# Reading mutations at a minibinder interface

Target, a bacterial plasmid stabilization protein: MAKPVRLRQLAAADLDDASEYYRREAGEQTALDFVDAVERGIKRLRRNPQVGSLRFAYELAIPDLRAWPLERFPDVVFYVITDEEIDVWRVLHTRRDVPATIESPEA

Starting binder, a 70-residue minibinder: MTTKKELGRALRNFDEGVDKNVKRFVELAKKAGLSKEEYEKIAYKLYDAHFEAKLEVVDKFPDDDSFYIN

A model of the two together, with the target as the first chain:
Amino acid sequence: MAKPVRLRQLAAADLDDASEYYRREAGEQTALDFVDAVERGIKRLRRNPQVGSLRFAYELAIPDLRAWPLERFPDVVFYVITDEEIDVWRVLHTRRDVPATIESPEA
Amino acid sequence: MTTKKELGRALRNFDEGVDKNVKRFVELAKKAGLSKEEYEKIAYKLYDAHFEAKLEVVDKFPDDDSFYIN
């Protein structure tokens, strides 16, 4: 059975910020396409969360961190799988927003 | 346990295996004198290949939850 997806407050803010960025820089349709890509990404994670990339767990030295790149957008969903849920920590643009580290955000 | 569930467990075990093998490779590459740029490039290729292989397997069974059940 699919686990529920939890968006932490910081991940929800990331989505709002990215949507606003795309709306401002590329127009309303691009912002809508971004939201659509996020929804498809979350659907994939609910079904097969273990498929996510481990590259960033290695690169950022954060155990268990998985990454799912969005379709058609340079943004990446960073998440951890727990026994209870798929815990989405951040949604970041890979060339502009990924810091030297990512910390587990507060709820 | 079904064959699809066994495949899912094998993919999960490959997660542990890729991490262990990359760390061992990096350790040996440093001793052999490879630069950080050189061994990290190889490490990223190994993780990327592992991700693509997992995706190919999972996409063969698009409606099957077996791949993330213990």
């Amino acid at each position: 059975m699919a686990k529920p997806v939890r968006l932490r407050q910081l991940a929800a803010a990331d989505l709002d910020d990215a949507s606003e960025y795309y709306r401002r820089e590329a127009g309303e349709q691009t912002a809508l396409d971004f939201v659509d890509a996020v929804e498809r990404g979350i659907k994939r994670l609910r079904r097969n969360p273990q498929v996510g990339s481990l590259r960033f767990a290695y690169e950022l030295a954060i155990p268990d961190l998985r990454a799912w790149p969005l379709e058609r957008f340079p943004d990446v969903v960073f998440y951890v799988i727990t026994d209870e849920e798929i815990d989405v920590w951040r949604v970041l643009h890979t060339r502009r927003d990924v810091p030297a580290t990512i910390e587990s955000p507060e709820a | 346990m079904t064959t699809k569930k066994e495949l899912g467990r094998a993919l999960r075990n490959f997660d542990e295996g890729v991490d262990k093998n990359v760390k061992r490779f990096v350790e040996l590459a440093k001793k052999a004198g490879l630069s950080k740029e050189e061994y990290e490039k190889i490490a990223y290729k190994l993780y990327d290949a592992h991700f693509e292989a997992k995706l190919e397997v999972v996409d063969k069974f698009p409606d099957d939850d077996s791949f993330y059940i213990n």

The site on the target comprised helical residues R44, Q50, V51, R55, Y58 and E59, strand residues R66, W68 and P69, and loop residues N48, G52, S53 and L54. The binder faced it with two helices and a C-terminal tail. All structures and binding outcomes here were computed, not measured.

Each candidate was built from and compared with the current lead, initially the starting binder. Mutated positions always belong to the binder.

## 1. Y to N at position 68

Binder Y68, in the tail, lay against target M1, A2 and R46 through P49, and hydrogen-bonded to the R46 backbone. The asparagine candidate was a better predicted binder and became the current lead.

N68 touched only target R47. Binder I69 gained contact with target Q50, while binder K54 lost its hydrogen bond to the target G52 backbone. The smaller side chain may have let the tail settle differently, though the contacts did not clearly explain the gain.

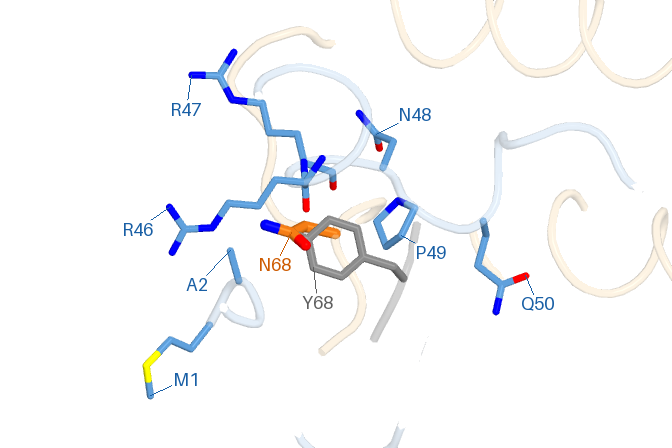
Y to N at position 68 near target M1, A2 and R46 through Q50, with the old side chain gray, the new one orange and target residues blue. Each close-up shows one of several predicted models, with close polar atoms joined by dashes; the text goes by what most predictions agree on, which may be fewer bonds.

## 2. R to K at position 12, K to H at position 54

In the first helix, binder R12 touched target Q50. In the second, binder K54 hydrogen-bonded to the backbone of target Q50 and V51, despite the like charge of target R66 nearby.

The modelled interface deteriorated sharply, leaving no reliable pose. Histidine may have been too short to reach those backbone groups, but the two mutations were not separated.

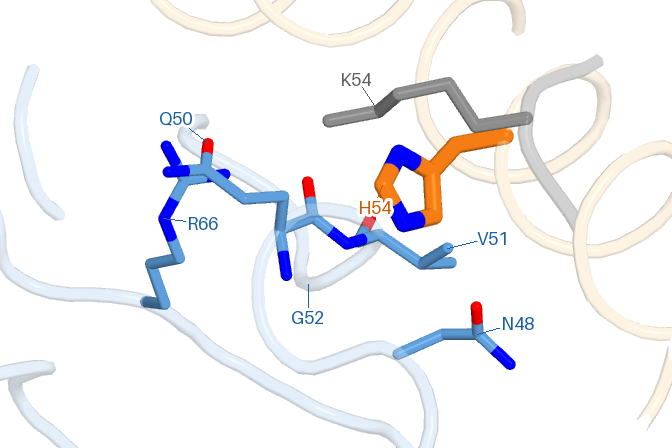
K to H at position 54, overlaid on the earlier pose, near target Q50, V51, G52 and R66.

## 3. L to F at position 55, N to Y at position 68

Binder L55 rested on target V51 and W68, and binder N68 on target R47. This candidate was a far poorer predicted binder and could not be placed confidently. Phenylalanine may have crowded the hydrophobic patch, although the restored tyrosine could also have contributed.

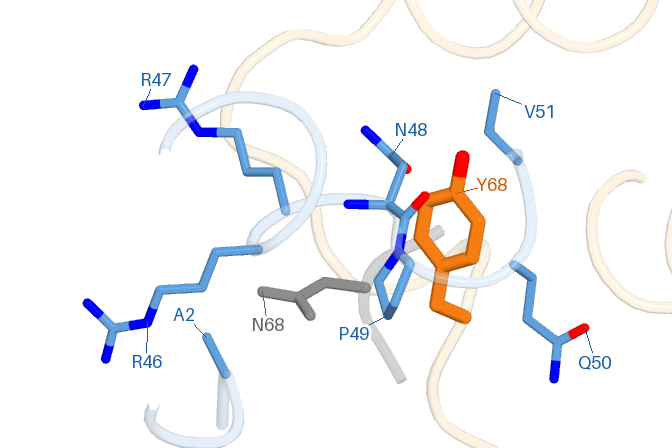
N to Y at position 68, overlaid on the earlier pose, near target A2 and R46 through V51.

## 4. R to L at position 12, Y to F at position 44

Binder R12 met target Q50, while binder Y44, in the second helix, lay against target R55, Y58 and E59. The modelled interface was essentially unchanged, and neither mutation was kept.

Both new residues retained their predecessors' partners, suggesting that neither the arginine's charge nor the tyrosine's hydroxyl was essential.

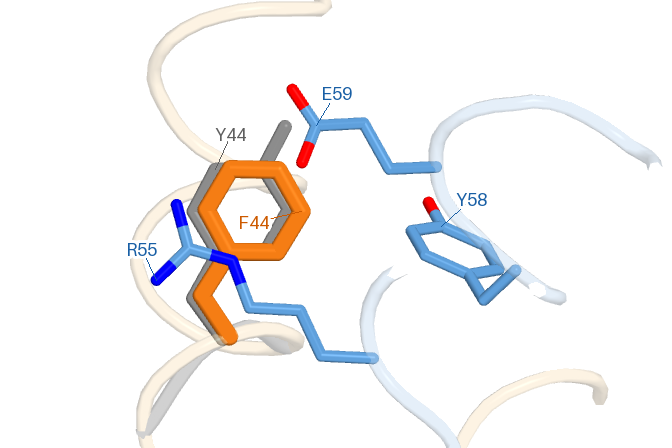
Y to F at position 44 beside target R55, Y58 and E59.

## 5. K to D at position 54, V to I at position 58, N to R at position 70

Binder K54 bonded to the target backbone, binder V58 touched target N48 and V51, and the terminal N70 touched target K3. Predicted binding was much poorer, with no trustworthy pose.

Aspartate cannot donate lysine's hydrogen bonds, isoleucine adds bulk, and arginine could repel target K3. Any of these might have mattered.

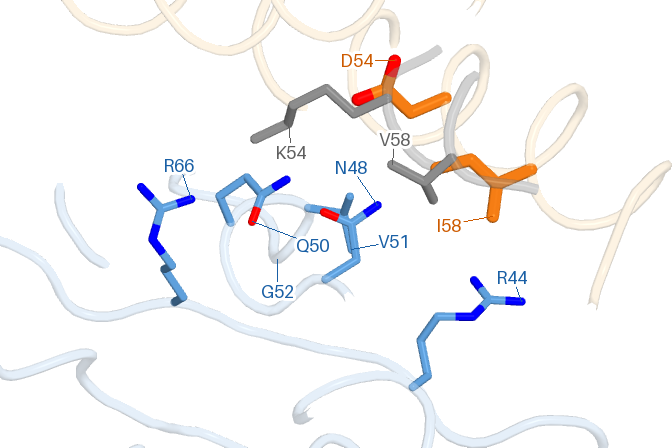
K to D at position 54 and V to I at position 58 near target N48, Q50, V51, G52 and R66.

## 6. Y to F at position 47, F to I at position 67, N to Y at position 68

Binder Y47, in the second helix, packed against target L54, R55 and Y58. In the tail, F67 grazed target R47 and N48, and N68 touched target R47. The result was a poorer predicted binder.

F47 kept its partners, I67 made no steady contact, and Y68 met target Q50 and V51. The pose shifted, separating binder V22 from target Y58 and binder I69 from target Q50. Either the missing hydroxyl or the altered tail could have been responsible.

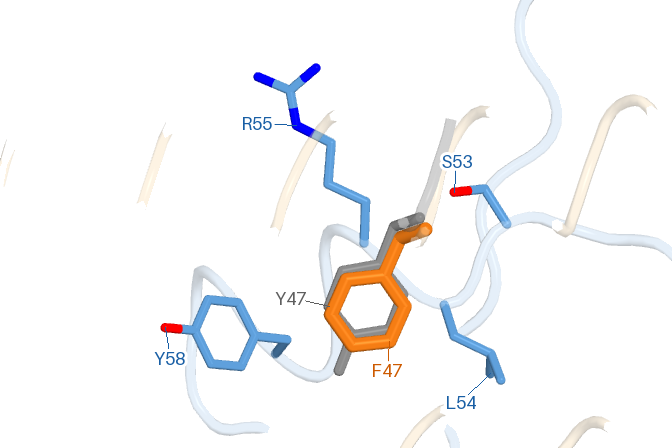
Y to F at position 47 beside target S53, L54, R55 and Y58.

## 7. D to E at position 15, I to Q at position 69

Binder D15, in the first helix, touched target L54 and formed a salt bridge with target R66. Binder I69 rested on target Q50. The modelled interface deteriorated.

E15 preserved both interactions, but Q69 found no steady partner. Binder R12 also left target Q50, while binder N68 gained target P49. Reduced packing around Q50 was one plausible cause.

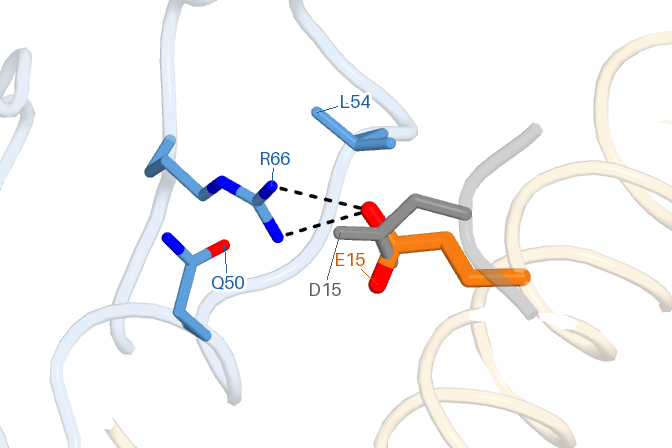
D to E at position 15 near target Q50, L54 and R66.

## 8. Y to S at position 47, N to R at position 70

Binder Y47 covered target L54, R55 and Y58, and binder N70 touched target K3. With both replaced, the candidate was a much poorer predicted binder whose placement was uncertain. Serine probably left the ring's space unfilled, but the terminal arginine might also have hurt.

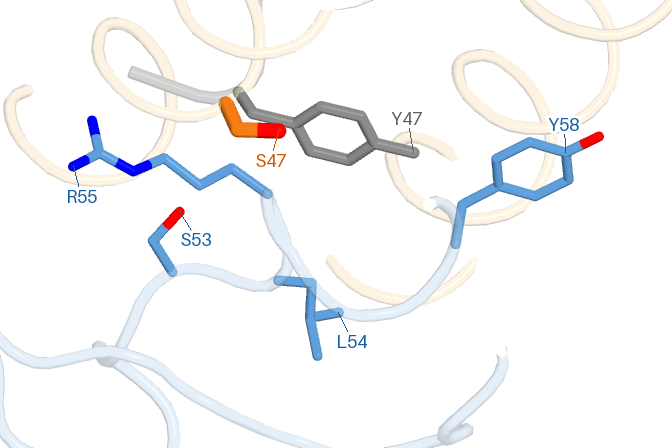
Y to S at position 47 beside target S53, L54, R55 and Y58.

## 9. N to L at position 70

Here only binder N70, the neighbour of target K3, was changed. The modelled interface deteriorated severely, and no dependable pose emerged.

One modest contact hardly explained so large an effect. Since both arginine candidates had also fared badly, the terminus may have preferred a small polar residue.

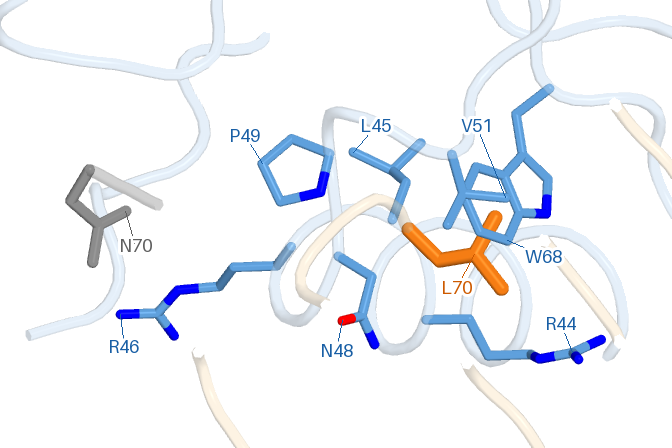
N to L at position 70, overlaid on the earlier pose, near target R44, R46, N48, V51 and W68.

## 10. Y to M at position 47

The ring of binder Y47 had packed against target L54, R55 and Y58. Methionine gave a far poorer predicted binder, without a credible pose.

This single mutation suggested that hydrophobicity alone was insufficient. A flat, rigid ring probably suited the surface better than a flexible chain, consistent with phenylalanine retaining the contacts in candidate 6.

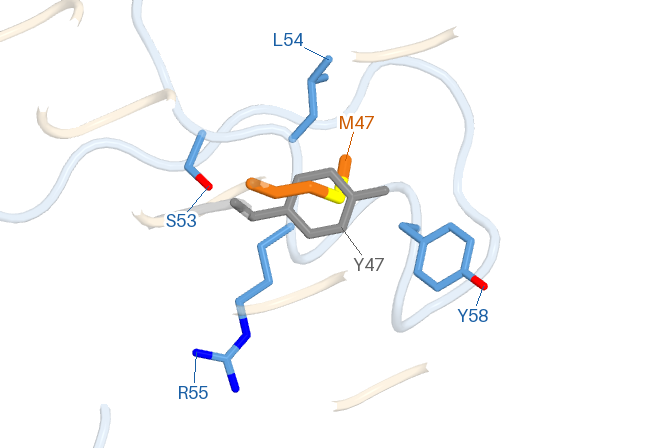
Y to M at position 47 beside target S53, L54, R55 and Y58.

## 11. L to V at position 55

Binder L55 sat on target V51 and W68. Shortening it left predicted binding about the same, and leucine stayed.

V55 only brushed target R44 and V51. Contact with the target tryptophan therefore seemed dispensable at this position.

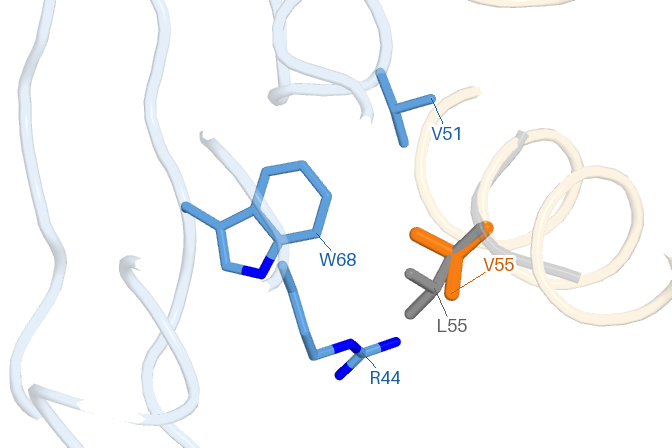
L to V at position 55 near target R44, V51 and W68.

## 12. D to Q at position 19

Binder D19, in the first helix, had no steady target contact. With glutamine the modelled interface improved, and this candidate became the current lead.

Q19 packed against target L54. Being longer and uncharged, glutamine could probably lie against the leucine without the cost of burying a carboxylate.

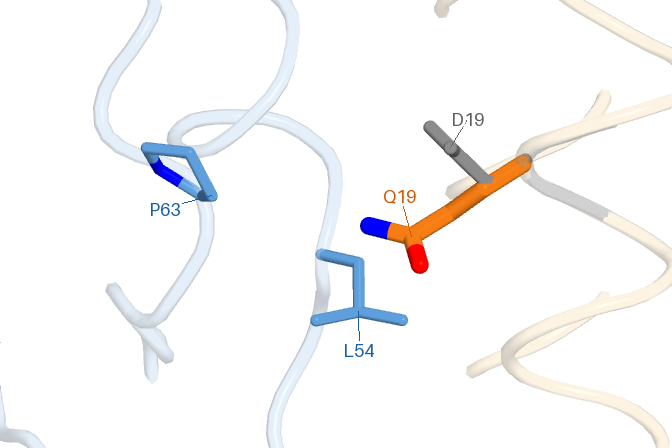
D to Q at position 19 near target L54 and P63.

## 13. V to K at position 26, D to E at position 64, F to Y at position 67

Binder V26, in the first helix, packed against target Y58. In the tail, D64 skimmed target R47, and F67 skimmed target N48 and Q50.

Predicted binding was far poorer, and the pose could not be established. Putting a charge into a hydrophobic contact was a plausible cause, though the tail mutations could not be excluded.

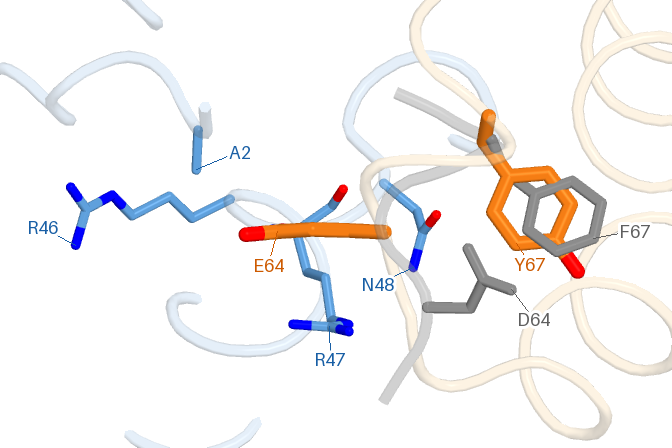
D to E at position 64 and F to Y at position 67, overlaid on the earlier pose, near target A2, R46, R47 and N48.

## 14. Y to W at position 44, Y to V at position 47, F to Y at position 51

Binder Y44 and Y47 shared target R55 and Y58, while binder F51 contacted target V51, G52, S53, W68 and P69. The modelled interface deteriorated greatly, with no convincing placement.

Losing the ring at 47 could have sufficed, judging from candidate 10. The effects of enlarging the other two aromatics remained unknown.

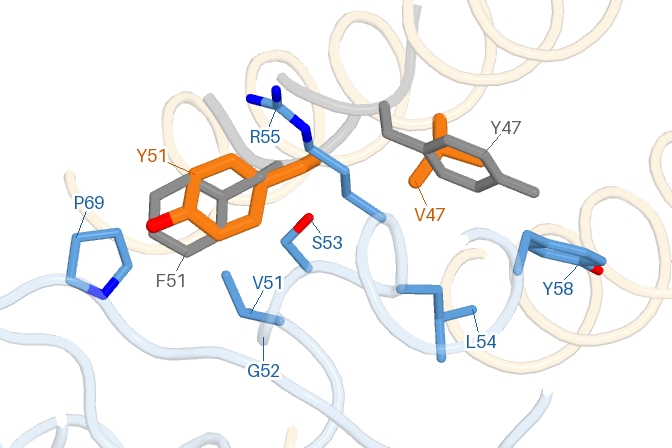
F to Y at position 51 and Y to V at position 47 near target V51 through R55, Y58 and P69.

## 15. E to L at position 6

Binder E6, early in the first helix, had no lasting target partner. The modelled interface held level, and the mutation was not retained. Leucine made no steady contact either, which probably explained its neutrality.

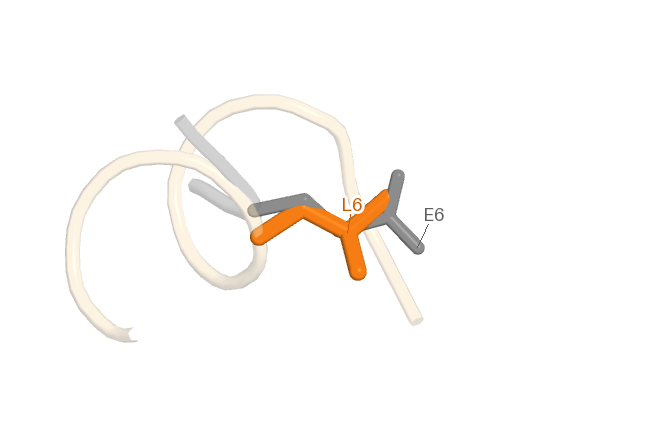
E to L at position 6, with no target residue close enough to draw.

## 16. D to E at position 15, P to A at position 62

Binder D15 touched target L54 and paired with target R66. Binder P62, in the tail, made a backbone hydrogen bond to target R47. This pair yielded a poorer predicted binder.

Those interactions all survived, and binder D64 added a backbone hydrogen bond to target R47, so the contacts did not explain the decline. Glutamate had now appeared in two poorer candidates, hinting that its length was unwelcome, but removing proline might also have loosened the tail.

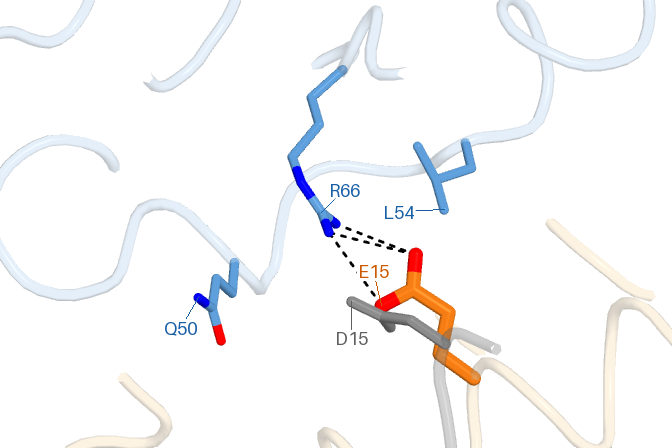
D to E at position 15 beside target Q50, L54 and R66.

## 17. G to A at position 17

Binder G17 lay in the first helix without steady target contact. Predicted binding was practically unchanged, so glycine remained.

A17 also stayed clear of the target, although binder E40 gained contact with target Y58. Alanine generally stabilizes helices relative to glycine, but no benefit showed here.

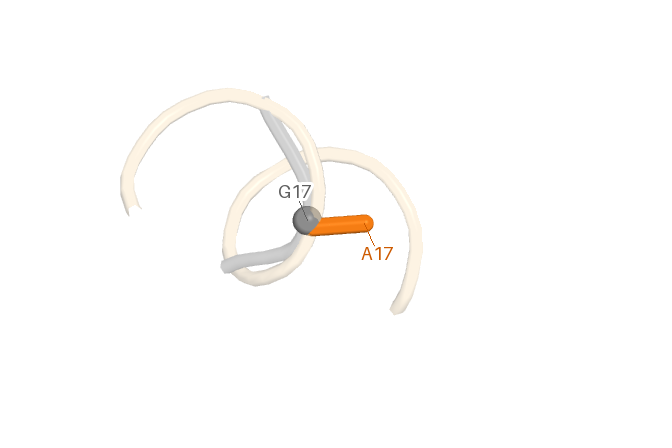
G to A at position 17, with no target residue within drawing range.

## 18. E to L at position 6, R to K at position 24

Neither binder E6 nor R24, both in the first helix, consistently touched the target. The candidate was a better predicted binder, and both mutations entered the current lead.

The new side chains made no steady contacts, but binder D15 gained a hydrogen bond to target Q50, and binder K54 regained one to the target G52 backbone. Because leucine alone had been neutral, K24 or the combination probably acted indirectly.

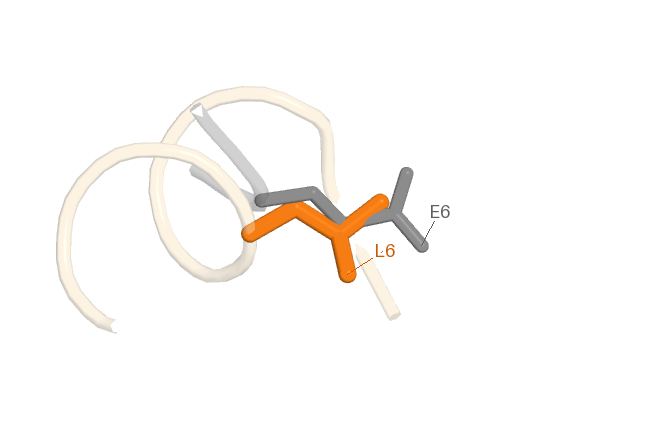
E to L at position 6, with no target residue near enough to show.

## 19. A to L at position 32, L to I at position 46, N to Y at position 68

Binder A32 in the first helix, L46 in the second and, by now, N68 in the tail all lacked steady target contacts. The modelled interface improved, and all three mutations were carried forward.

None of the replacements engaged the target steadily, though binder L11 now met target Q50. Altered packing within the binder may have helped, but no mutation could be credited individually. Tyrosine's return suggested that the effect of position 68 depended on its context.

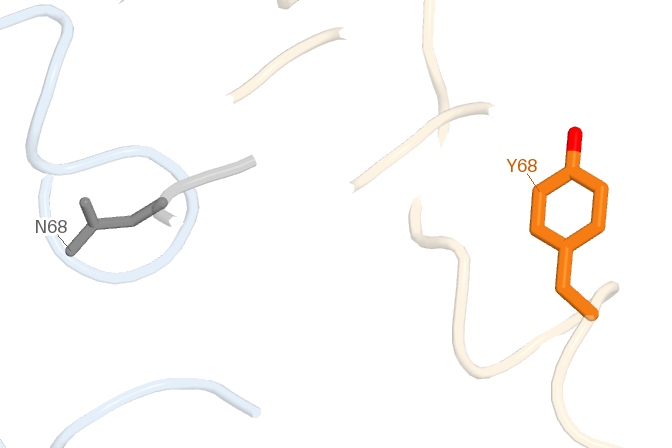
N to Y at position 68, with the old binder overlaid on the new pose and no target residue close enough to draw.

## What the predictions favor

Candidate 19 was the best design overall, a far better predicted binder than the start, with a confidently modelled interface. It differed from the start by L6, Q19, K24, L32 and I46.

Its sequence: MTTKKLLGRALRNFDEGVQKNVKKFVELAKKLGLSKEEYEKIAYKIYDAHFEAKLEVVDKFPDDDSFYIN

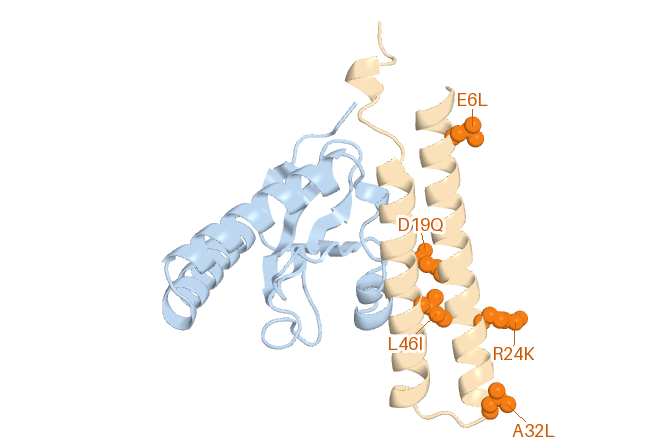
The whole final complex, with the target pale blue, the binder pale orange and side chains that differ from the start as orange spheres.

The predictions favored an aromatic core on the binder's second helix. Y47 covered target L54, R55 and Y58, and had the clearest evidence for needing a ring. Position 44 accepted tyrosine or phenylalanine, while F51 lay against target V51 through S53, W68 and P69. Aliphatic side chains surrounded this core: binder V22, V26 and A43 on target Y58, and binder L55 and V58 on target V51, with valine also tolerated at 55.

The favored polar arrangement had binder K54 bonding to the backbone of target Q50 through G52, and binder D15 and D59 forming salt bridges with target R66 and R44, respectively. Neutral glutamine at 19 added packing on target L54.

The predictions argued most directly against methionine at 47 and leucine in place of N70. Replacing K54, enlarging L55, charging position 26 and lengthening D15 also looked best avoided, although those changes were only tested alongside other mutations.